# An antibody Fv against butyrate kinase, mutation by mutation

We begin with a phenylalanine. It sits in a helical stretch of our target, butyrate kinase from Mammaliicoccus sciuri, and it is the one residue steadily touched by the light chain of our starting antibody.

Here is the target sequence: MNKVVCNIGSNNTEYVLYNGNEKIIDKKLEKRKNYKLDSNQIINEAVNIAYSNGIYSFEIDEIDLVITK

And here is the starting Fv: VH: QVQLVQSGAEVKETGESLNISCKVSGNSFDYHFISWVRQMPGNGLEWMGRISLGYSHTNYRPSFQGHVTISADKSTSTAYLQWRSLKASDTAMYYCARENYFEIERGKYADILDIWGQGTMVTVSS VL: EIVMTQSPLTLPVTPGAPASISCRSSQSLLHSNGYNYLDWYLQKPGQSPQLLIYLASYRFSGVPDRFSGSGSGTDFTLKISRVEAEDVGVYYCMQSGPEYDFGQGTRLEIK

Predicted starting complex, target first:
């Protein structure tokens, strides 16, 4: 089960890719001016990160957007 | 608004090289995939491959692997489709299209081709 | 590669009449997440393709509700409840797995 958790903070968004309970990659991208106003951009970033790690979009079972402080 | 603007029509001869472009204008996103789709005269649509604008990672239909090159220039938000040596059978309309992923339910997403370029007609004479 | 087979290849329709287009895939498009990755596109004369239906049954934004999609696994149907003149064009089904495979197209014509 492949899952991307997108932790949306005020200055950055952290993308954590899991296979089951195992963390595959944890990538933090610095602020994008409108990242919290454009969840679609965050979703497409998550898919791209998964793809760069050999996981195609149809293999992603879940993408979670989590607002952090 | 996001638009995909393709380069103009091309008339070429067999054996020549060619590079056609697809520029993403408006609020472009570095992390979208751009697909290339071929339509031969009088025939249907045929997906050729895709590229991530942000990572330049590509995925080709096996029948096009080695025949065409898909590339991108992130600084100009432009995807390219290139032939080293054109064949007469490369005569076709070529479209680029943006892949878009969006949430339809909690944690579930769709994968669509939501924005298409206007097409680039390539004519290759033998 | 997944082979996508459409029928009919040409569909003459009287304005106001219903239309139905069949699409079959060589393997199941039902993924483990419960969705069928099957889309429908329309290419109007002289235009680029445009999305109508995604995930077998979801209408894309701005698509009239006279268009509907149904089916699962390997058998899918696009229906137009009342064909209008602007619906003329070629309809393609497409599977959206690791690569995209289009059907050969169905030309809808007004007779």
């Amino acid at each position: 089960m492949n899952k991307v958790v997108c932790n949306i903070g005020s200055n950055n968004t952290e993308y954590v890719l899991y296979n089951g309970n195992e963390k595959i990659i944890d990538k933090k991208l610095e602020k994008r001016k409108n990242y919290k106003l454009d969840s679609n951009q965050i979703i497409n970033e998550a898919v791209n990160i998964a793809y760069s790690n050999g996981i195609y979009s149809f293999e992603i079972d879940e993408i979670d957007l989590v607002i952090t402080k | 608004q996001v638009q995909l603007v393709q380069s103009g029509a091309e008339v070429k001869e067999t054996g020549e090289s060619l590079n056609i472009s697809c520029k993403v204008s408006g609020n472009s996103f570095d992390y979208h995939f751009i697909s290339w789709v071929r339509q031969m005269p009088g025939n249907g649509l045929e997906w050729m491959g895709r590229i991530s604008l942000g990572y330049s990672h590509t995925n080709y239909r096996p029948s096009f692997q080695g025949h065409v090159t898909i590339s991108a220039d992130k600084s100009t938000s432009t995807a390219y489709l290139q032939w080293r040596s054109l064949k007469a059978s490369d005569t076709a309309m070529y479209y680029c299209a943006r892949e878009n992923y969006f949430e339809i339910e909690r944690g579930k997403y769709a994968d669509i081709l939501d924005i298409w370029g206007q097409g680039t007609m390539v004519t290759v004479s033998s | 590669e997944i082979v996508m087979t459409q029928s009919p290849l040409t569909l003459p329709v009287t304005p106001g009449a219903p239309a139905s287009i069949s699409c079959r895939s060589s393997q199941s498009l039902l993924h483990s997440n419960g969705y069928n990755y099957l889309d429908w596109y329309l290419q109007k004369p002289g235009q680029s393709p445009q999305l109508l239906i995604y995930l077998a049954s979801y209408r894309f934004s701005g698509v009239p509700d006279r268009f509907s999609g149904s089916g699962s696994g390997t058998d899918f149907t696009l229906k137009i409840s009342r064909v209008e003149a602007e619906d003329v064009g070629v309809y393609y089904c497409m599977q959206s797995g690791p690569e995209y495979d289009f059907g050969q197209g169905t030309r809808l014509e007004i007779k």

The structures and binding effects we discuss are computed estimates, still to be confirmed by experiment. Numbering is sequential along each chain. Binder residues are marked heavy or light, and unmarked residues belong to the target.

Our phenylalanine is F58. The heavy chain covers the rest of the site, mainly a helix presenting N40, N44, V47, N48 and Y51, while its CDR-H3 loop reaches on to I60 and I63. Each variant is made from, and compared with, the best design so far, which we call the incumbent.

## Heavy F29L and heavy Y31H

Both mutations fall in CDR-H1. Heavy F29 rests against Q41, while heavy Y31 lies against E45 and N48 and hydrogen-bonds to N48 through its backbone.

Predicted stability is about the same, so the starting design stays. The leucine lets go of Q41, and the histidine adds a hydrogen bond to E45 while keeping the backbone bond.

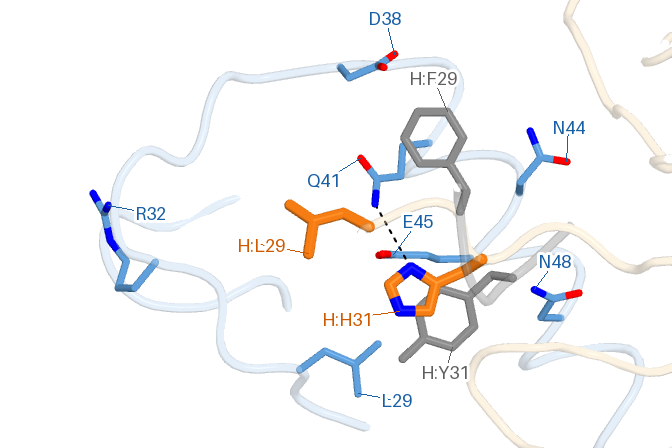
Heavy Y31H and heavy F29L near Q41, E45 and N48, with old side chains gray, new ones orange and target residues blue. Each close-up shows one of several predicted models, with close polar atoms joined by dashes; the text counts only contacts that most of the models share.

## Light P98W

In CDR-L3, light P98 leans on F58, and here it becomes tryptophan. The swap is predicted to leave the complex about as stable, and we set it aside. Tryptophan meets the same F58, so its larger ring appears to find no additional partner.

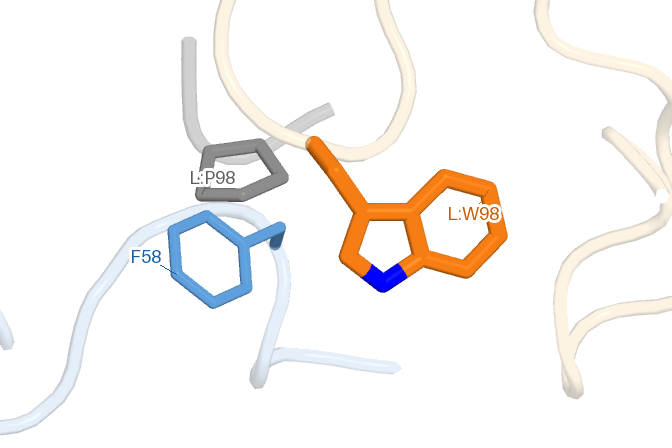
Light P98W beside F58, with the old binder laid onto the new pose.

## Heavy Y109G

Heavy Y109, in CDR-H3, touches I60 and I63 and hydrogen-bonds to the backbone of S57. Glycine removes that whole side chain.

The mutation is predicted neither to stabilize nor to destabilize the complex, and the incumbent holds. Glycine has no lasting contact, but heavy D30 now reaches R32, and heavy Y55 reaches K27 and I49. Those gains may offset the loss.

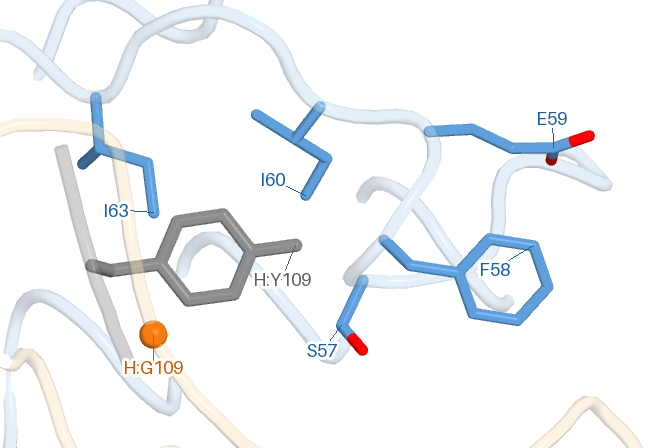
Heavy Y109G with S57, I60 and I63.

## Heavy F29L

Now leucine alone replaces heavy F29, the ring against Q41. We see no real change in predicted stability and keep the incumbent. Leucine again loses Q41, but heavy Y31 picks it up, which may explain why the phenylalanine seems dispensable.

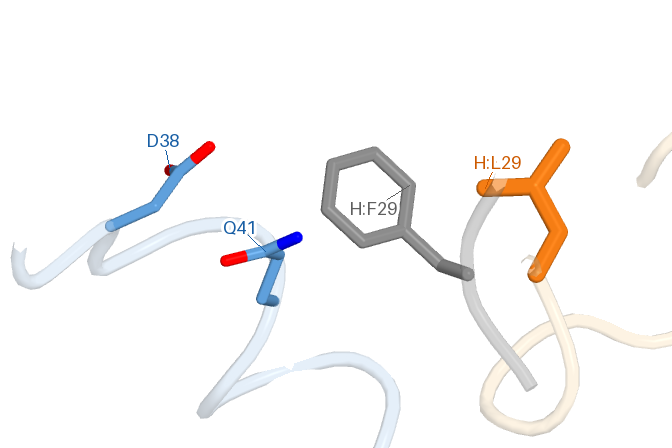
Heavy F29L near D38 and Q41.

## Heavy Y101W

Heavy Y101, in CDR-H3, hydrogen-bonds through its backbone to N40 and N44, and sits against N44, V47 and S57. This variant enlarges it to tryptophan.

The prediction is essentially neutral, so tyrosine stays. Tryptophan keeps both bonds and extends to I60 and I63, but no longer packs against N44. Reaching more hydrophobic surface is evidently not enough here.

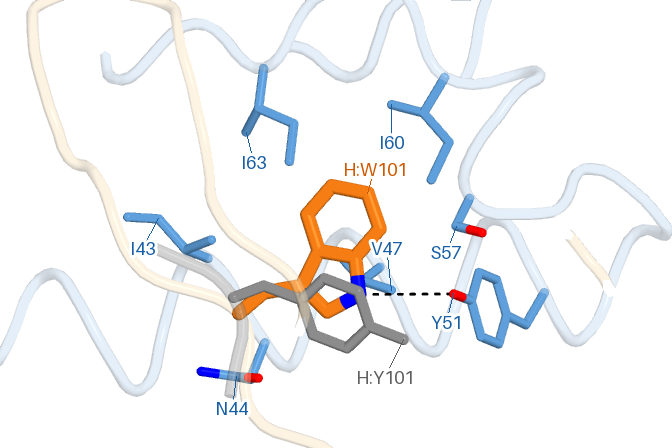
Heavy Y101W among N44, V47, S57, I60 and I63.

## Heavy Y31H

Next, histidine alone replaces heavy Y31, the neighbour of E45 and N48. Stability is predicted to hold steady, and the mutation is not kept. The hydrogen bond to E45 appears again, while Y51 trades its contacts with heavy H57 and heavy T58 for a bond to heavy D111. Polar groups must give up water to pair, so the net benefit may be small.

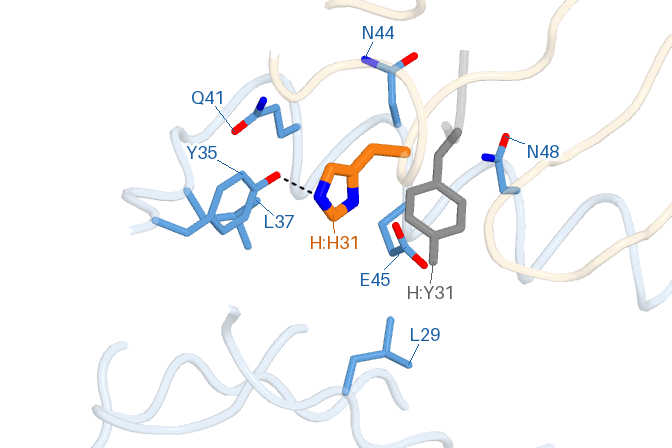
Heavy Y31H with Q41, N44, E45 and N48.

## Heavy Y101V

We return to heavy Y101, which lies against N44, V47 and S57, and substitute the small, branched valine.

This is predicted to stabilize the complex greatly, and the variant becomes the incumbent. Valine keeps the backbone bonds to N40 and N44 and packs against V47 alone. The pose shifts: heavy N27 gains a hydrogen bond to Q41, heavy Y31 meets Q41, and heavy Y55 meets K27. Plausibly, a compact side chain lets the antibody settle onto the helix better than an aromatic ring does.

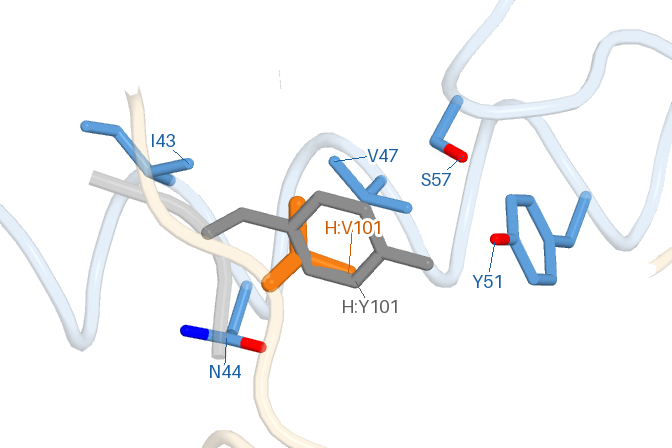
Heavy Y101V facing I43, N44, V47, Y51 and S57.

## Light G97L

Light G97, in CDR-L3, only grazes F58. Putting leucine there is predicted to destabilize the complex, so glycine stays. Leucine does pack against F58, and heavy D111 gains a bond to S57, but heavy N27 loses its bond to Q41. Accommodating this particular side chain may disturb the fit elsewhere.

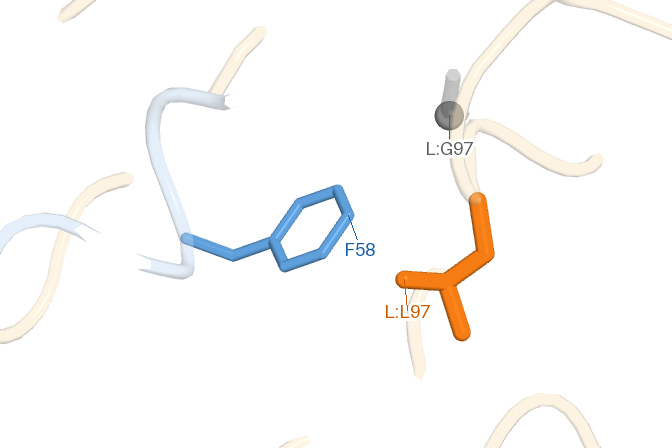
Light G97L beside F58, with the old binder superimposed on the new pose.

## Heavy Y31D, heavy G54Q and heavy V101F

Here all three heavy loops change. Heavy Y31 touches Q41 and E45, heavy G54 in CDR-H2 skims E45, and heavy V101 rests on V47 while bonding to N40 and N44.

Together, the mutations are predicted to destabilize the complex severely, and we discard them. The aspartate forms a salt bridge with R32, and the glutamine hardly reaches E45. The pose shifts, and the phenylalanine lacks the backbone bond to N40. Restoring a ring may undo what valine achieved, though we cannot apportion the blame.

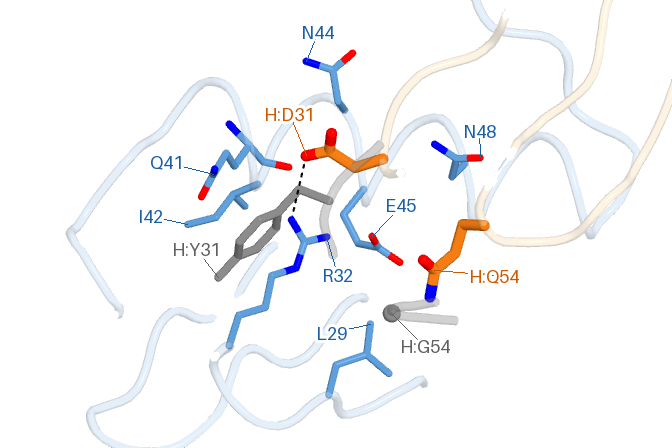
Heavy Y31D and heavy G54Q with R32, N44, E45 and N48.

## Heavy D111Y and light P98V

In the incumbent, heavy D111 of CDR-H3 hydrogen-bonds to Y51, and light P98 lies against Y56.

A large destabilization is predicted for this pair, so neither is kept. The tyrosine packs against V47 and S57 without the bond to Y51, and the valine meets F58 in place of Y56. The pose moves, and heavy N27 loses its bond to Q41. Extra bulk beside the helix is a possible cause, but neither mutation is tested alone.

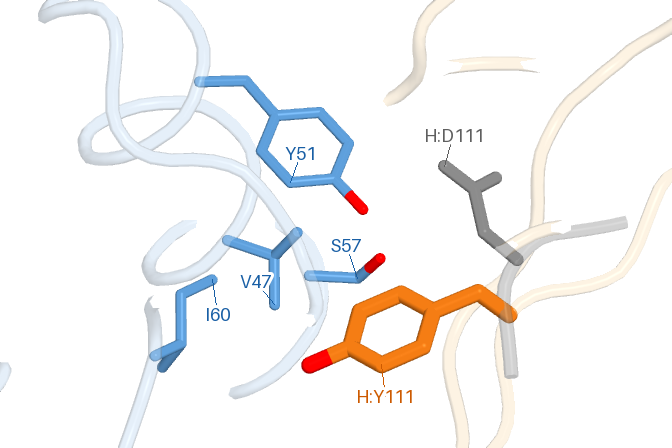
Heavy D111Y among V47, Y51, S57 and I60.

## Heavy E99Y

Heavy E99, at the start of CDR-H3, makes only glancing contact with N44 and Y51. Tyrosine in its place is predicted to destabilize the complex, and the incumbent stands. The ring merely brushes N44, and the bond from heavy N27 to Q41 goes again. The local contacts offer little explanation.

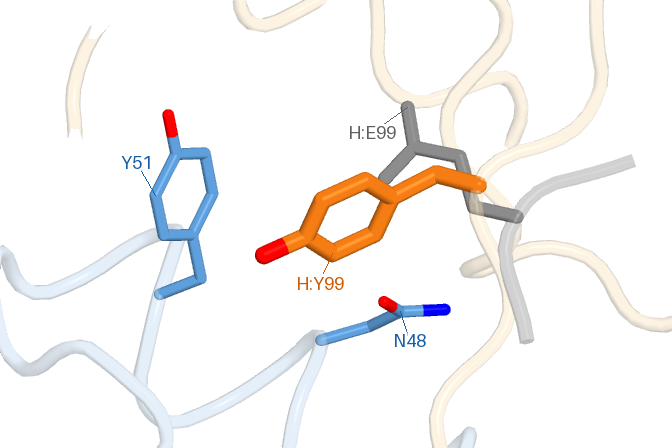
Heavy E99Y near N48 and Y51.

## Heavy Y31D, light N33D and light P98G

This variant alters heavy Y31, against Q41 and E45; light N33 of CDR-L1, against F58; and light P98, against Y56.

The combination is predicted to destabilize the complex sharply and is dropped. Heavy D31 still touches Q41 but brings its negative charge close to E45, while both new light residues scarcely reach the target. Repulsion and lost packing probably both contribute.

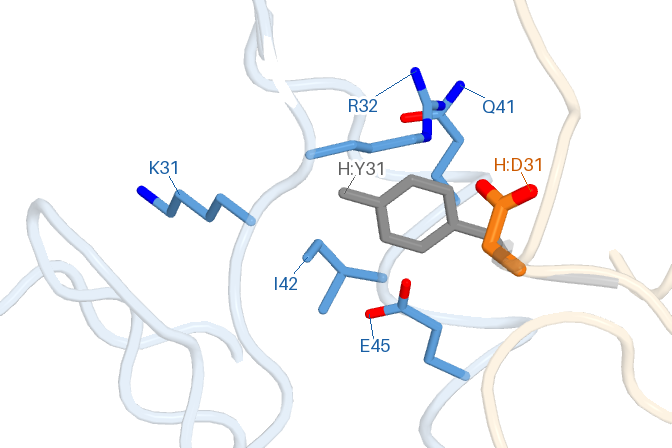
Heavy Y31D with R32, Q41 and E45.

## Heavy D30S and heavy Y109K

Heavy D30, in CDR-H1, forms a salt bridge with R32, and heavy Y109 now nestles against I43, I60 and I63.

With both replaced, predicted stability is about unchanged, and we keep the incumbent. Serine gives up the bridge. Lysine lies along I60 and I63 and hydrogen-bonds to the backbones of S57 and I60, as suits a hydrocarbon stem with a polar tip. Gains and losses may cancel.

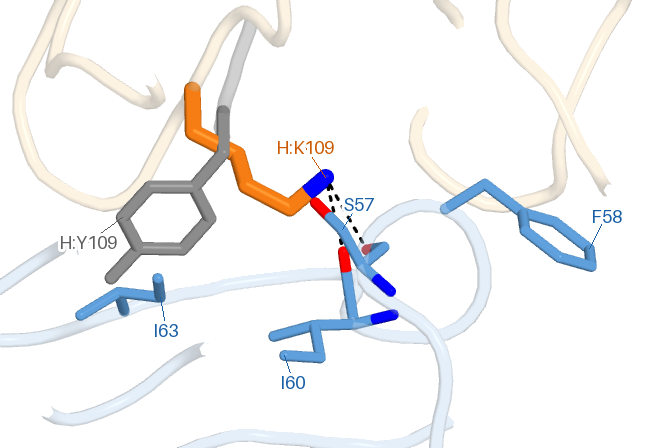
Heavy Y109K with S57, I60 and I63, the old binder overlaid on the new pose.

## Heavy N27G

Heavy N27, in CDR-H1, touches Y35 and hydrogen-bonds to Q41. Cutting it back to glycine is predicted to destabilize the complex, so asparagine stays. Both contacts vanish, and glycine may also loosen the loop. The Q41 bond is unlikely to be the whole story, since the previous variant loses it with no net penalty.

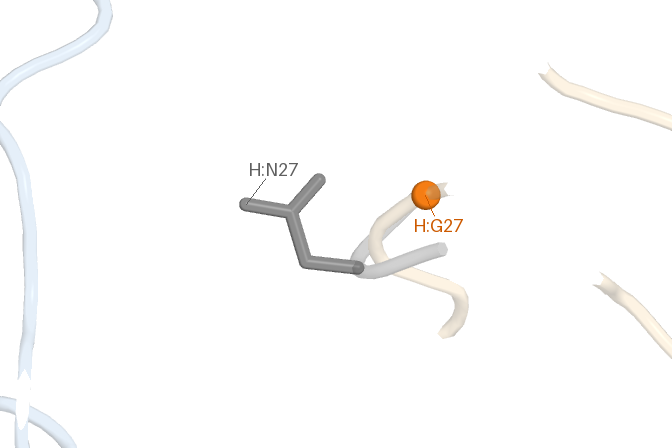
Heavy N27G, with the old binder laid onto the new pose and no target residue close enough to draw.

## Heavy Y31T and light Y37P

Two tyrosines are replaced here: heavy Y31, against Q41 and E45, and light Y37 of CDR-L1, against F58.

The pair is predicted to stabilize the complex and gives us a new incumbent. Threonine keeps its predecessor's contacts, adds L37, and makes a backbone-to-backbone hydrogen bond with E45. Next door, heavy H32 gains a bond to N40 and contact with Q41. The proline has no steady target partner. A closer fit of CDR-H1 is the likely reason, although the credit belongs to the pair.

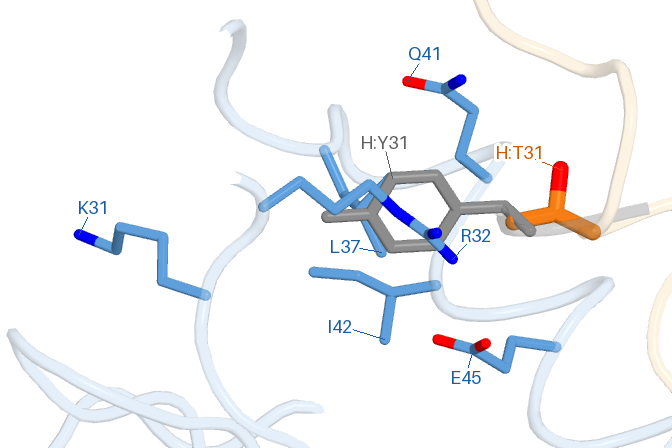
Heavy Y31T with L37, Q41 and E45.

## Light N33K, light G97I and light P98K

At this point, light N33 has no stable contact, light G97 just brushes F58, and light P98 lies against Y56 and F58.

These mutations are predicted to stabilize the complex, and all are carried forward. Light K33 rests on D61 and hydrogen-bonds to its backbone, light I97 packs against F58, and light K98 keeps Y56 while forming a salt bridge with E59. Lysines plausibly suit this acidic edge. Remember that leucine at light 97 also reaches F58 yet fares worse, so we cannot assume isoleucine helps by itself.

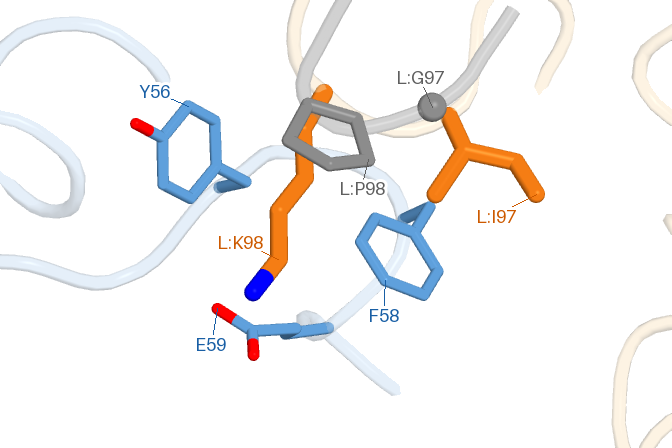
Light P98K and light G97I with Y56, F58 and E59.

## What this target wants from a binder

The best design overall carries heavy Y31T and heavy Y101V, with light N33K, light Y37P, light G97I and light P98K. Its interface is modelled with confidence, and its complex is predicted to be far more stable than the starting one.

Here is its sequence: VH: QVQLVQSGAEVKETGESLNISCKVSGNSFDTHFISWVRQMPGNGLEWMGRISLGYSHTNYRPSFQGHVTISADKSTSTAYLQWRSLKASDTAMYYCARENVFEIERGKYADILDIWGQGTMVTVSS VL: EIVMTQSPLTLPVTPGAPASISCRSSQSLLHSKGYNPLDWYLQKPGQSPQLLIYLASYRFSGVPDRFSGSGSGTDFTLKISRVEAEDVGVYYCMQSIKEYDFGQGTRLEIK

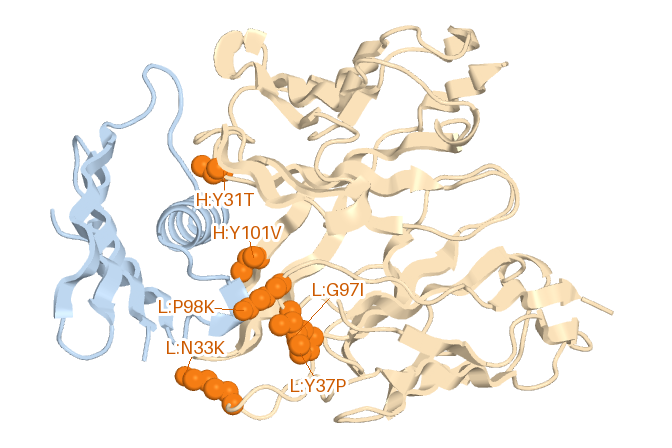
The whole final complex, with the target pale blue, the binder pale orange and side chains that differ from the start as orange spheres.

The predictions favor a close, hydrogen-bonded fit along the target's asparagine-rich helix. Heavy H32, heavy N100 and the backbone of heavy V101 hold N40 and N44, while heavy S52 and the backbone of heavy T31 hold N48. Heavy F33, heavy H57 and heavy N59 surround Y51. The clearest single preference is for compact valine at heavy 101, against V47.

On evidence from combined mutations only, the predictions also favor threonine at heavy 31 and, around F58, isoleucine at light 97 with lysines at light 33 and light 98 facing D61 and E59. Heavy 29 and heavy 109 appear tolerant.

They argue against glycine at heavy 27, tyrosine at heavy 99 and leucine at light 97. Less certainly, they discourage aspartate at heavy 31 near E45 and a ring at heavy 111. Size alone earns nothing in these models: tryptophan brings no predicted gain at either heavy 101 or light 98.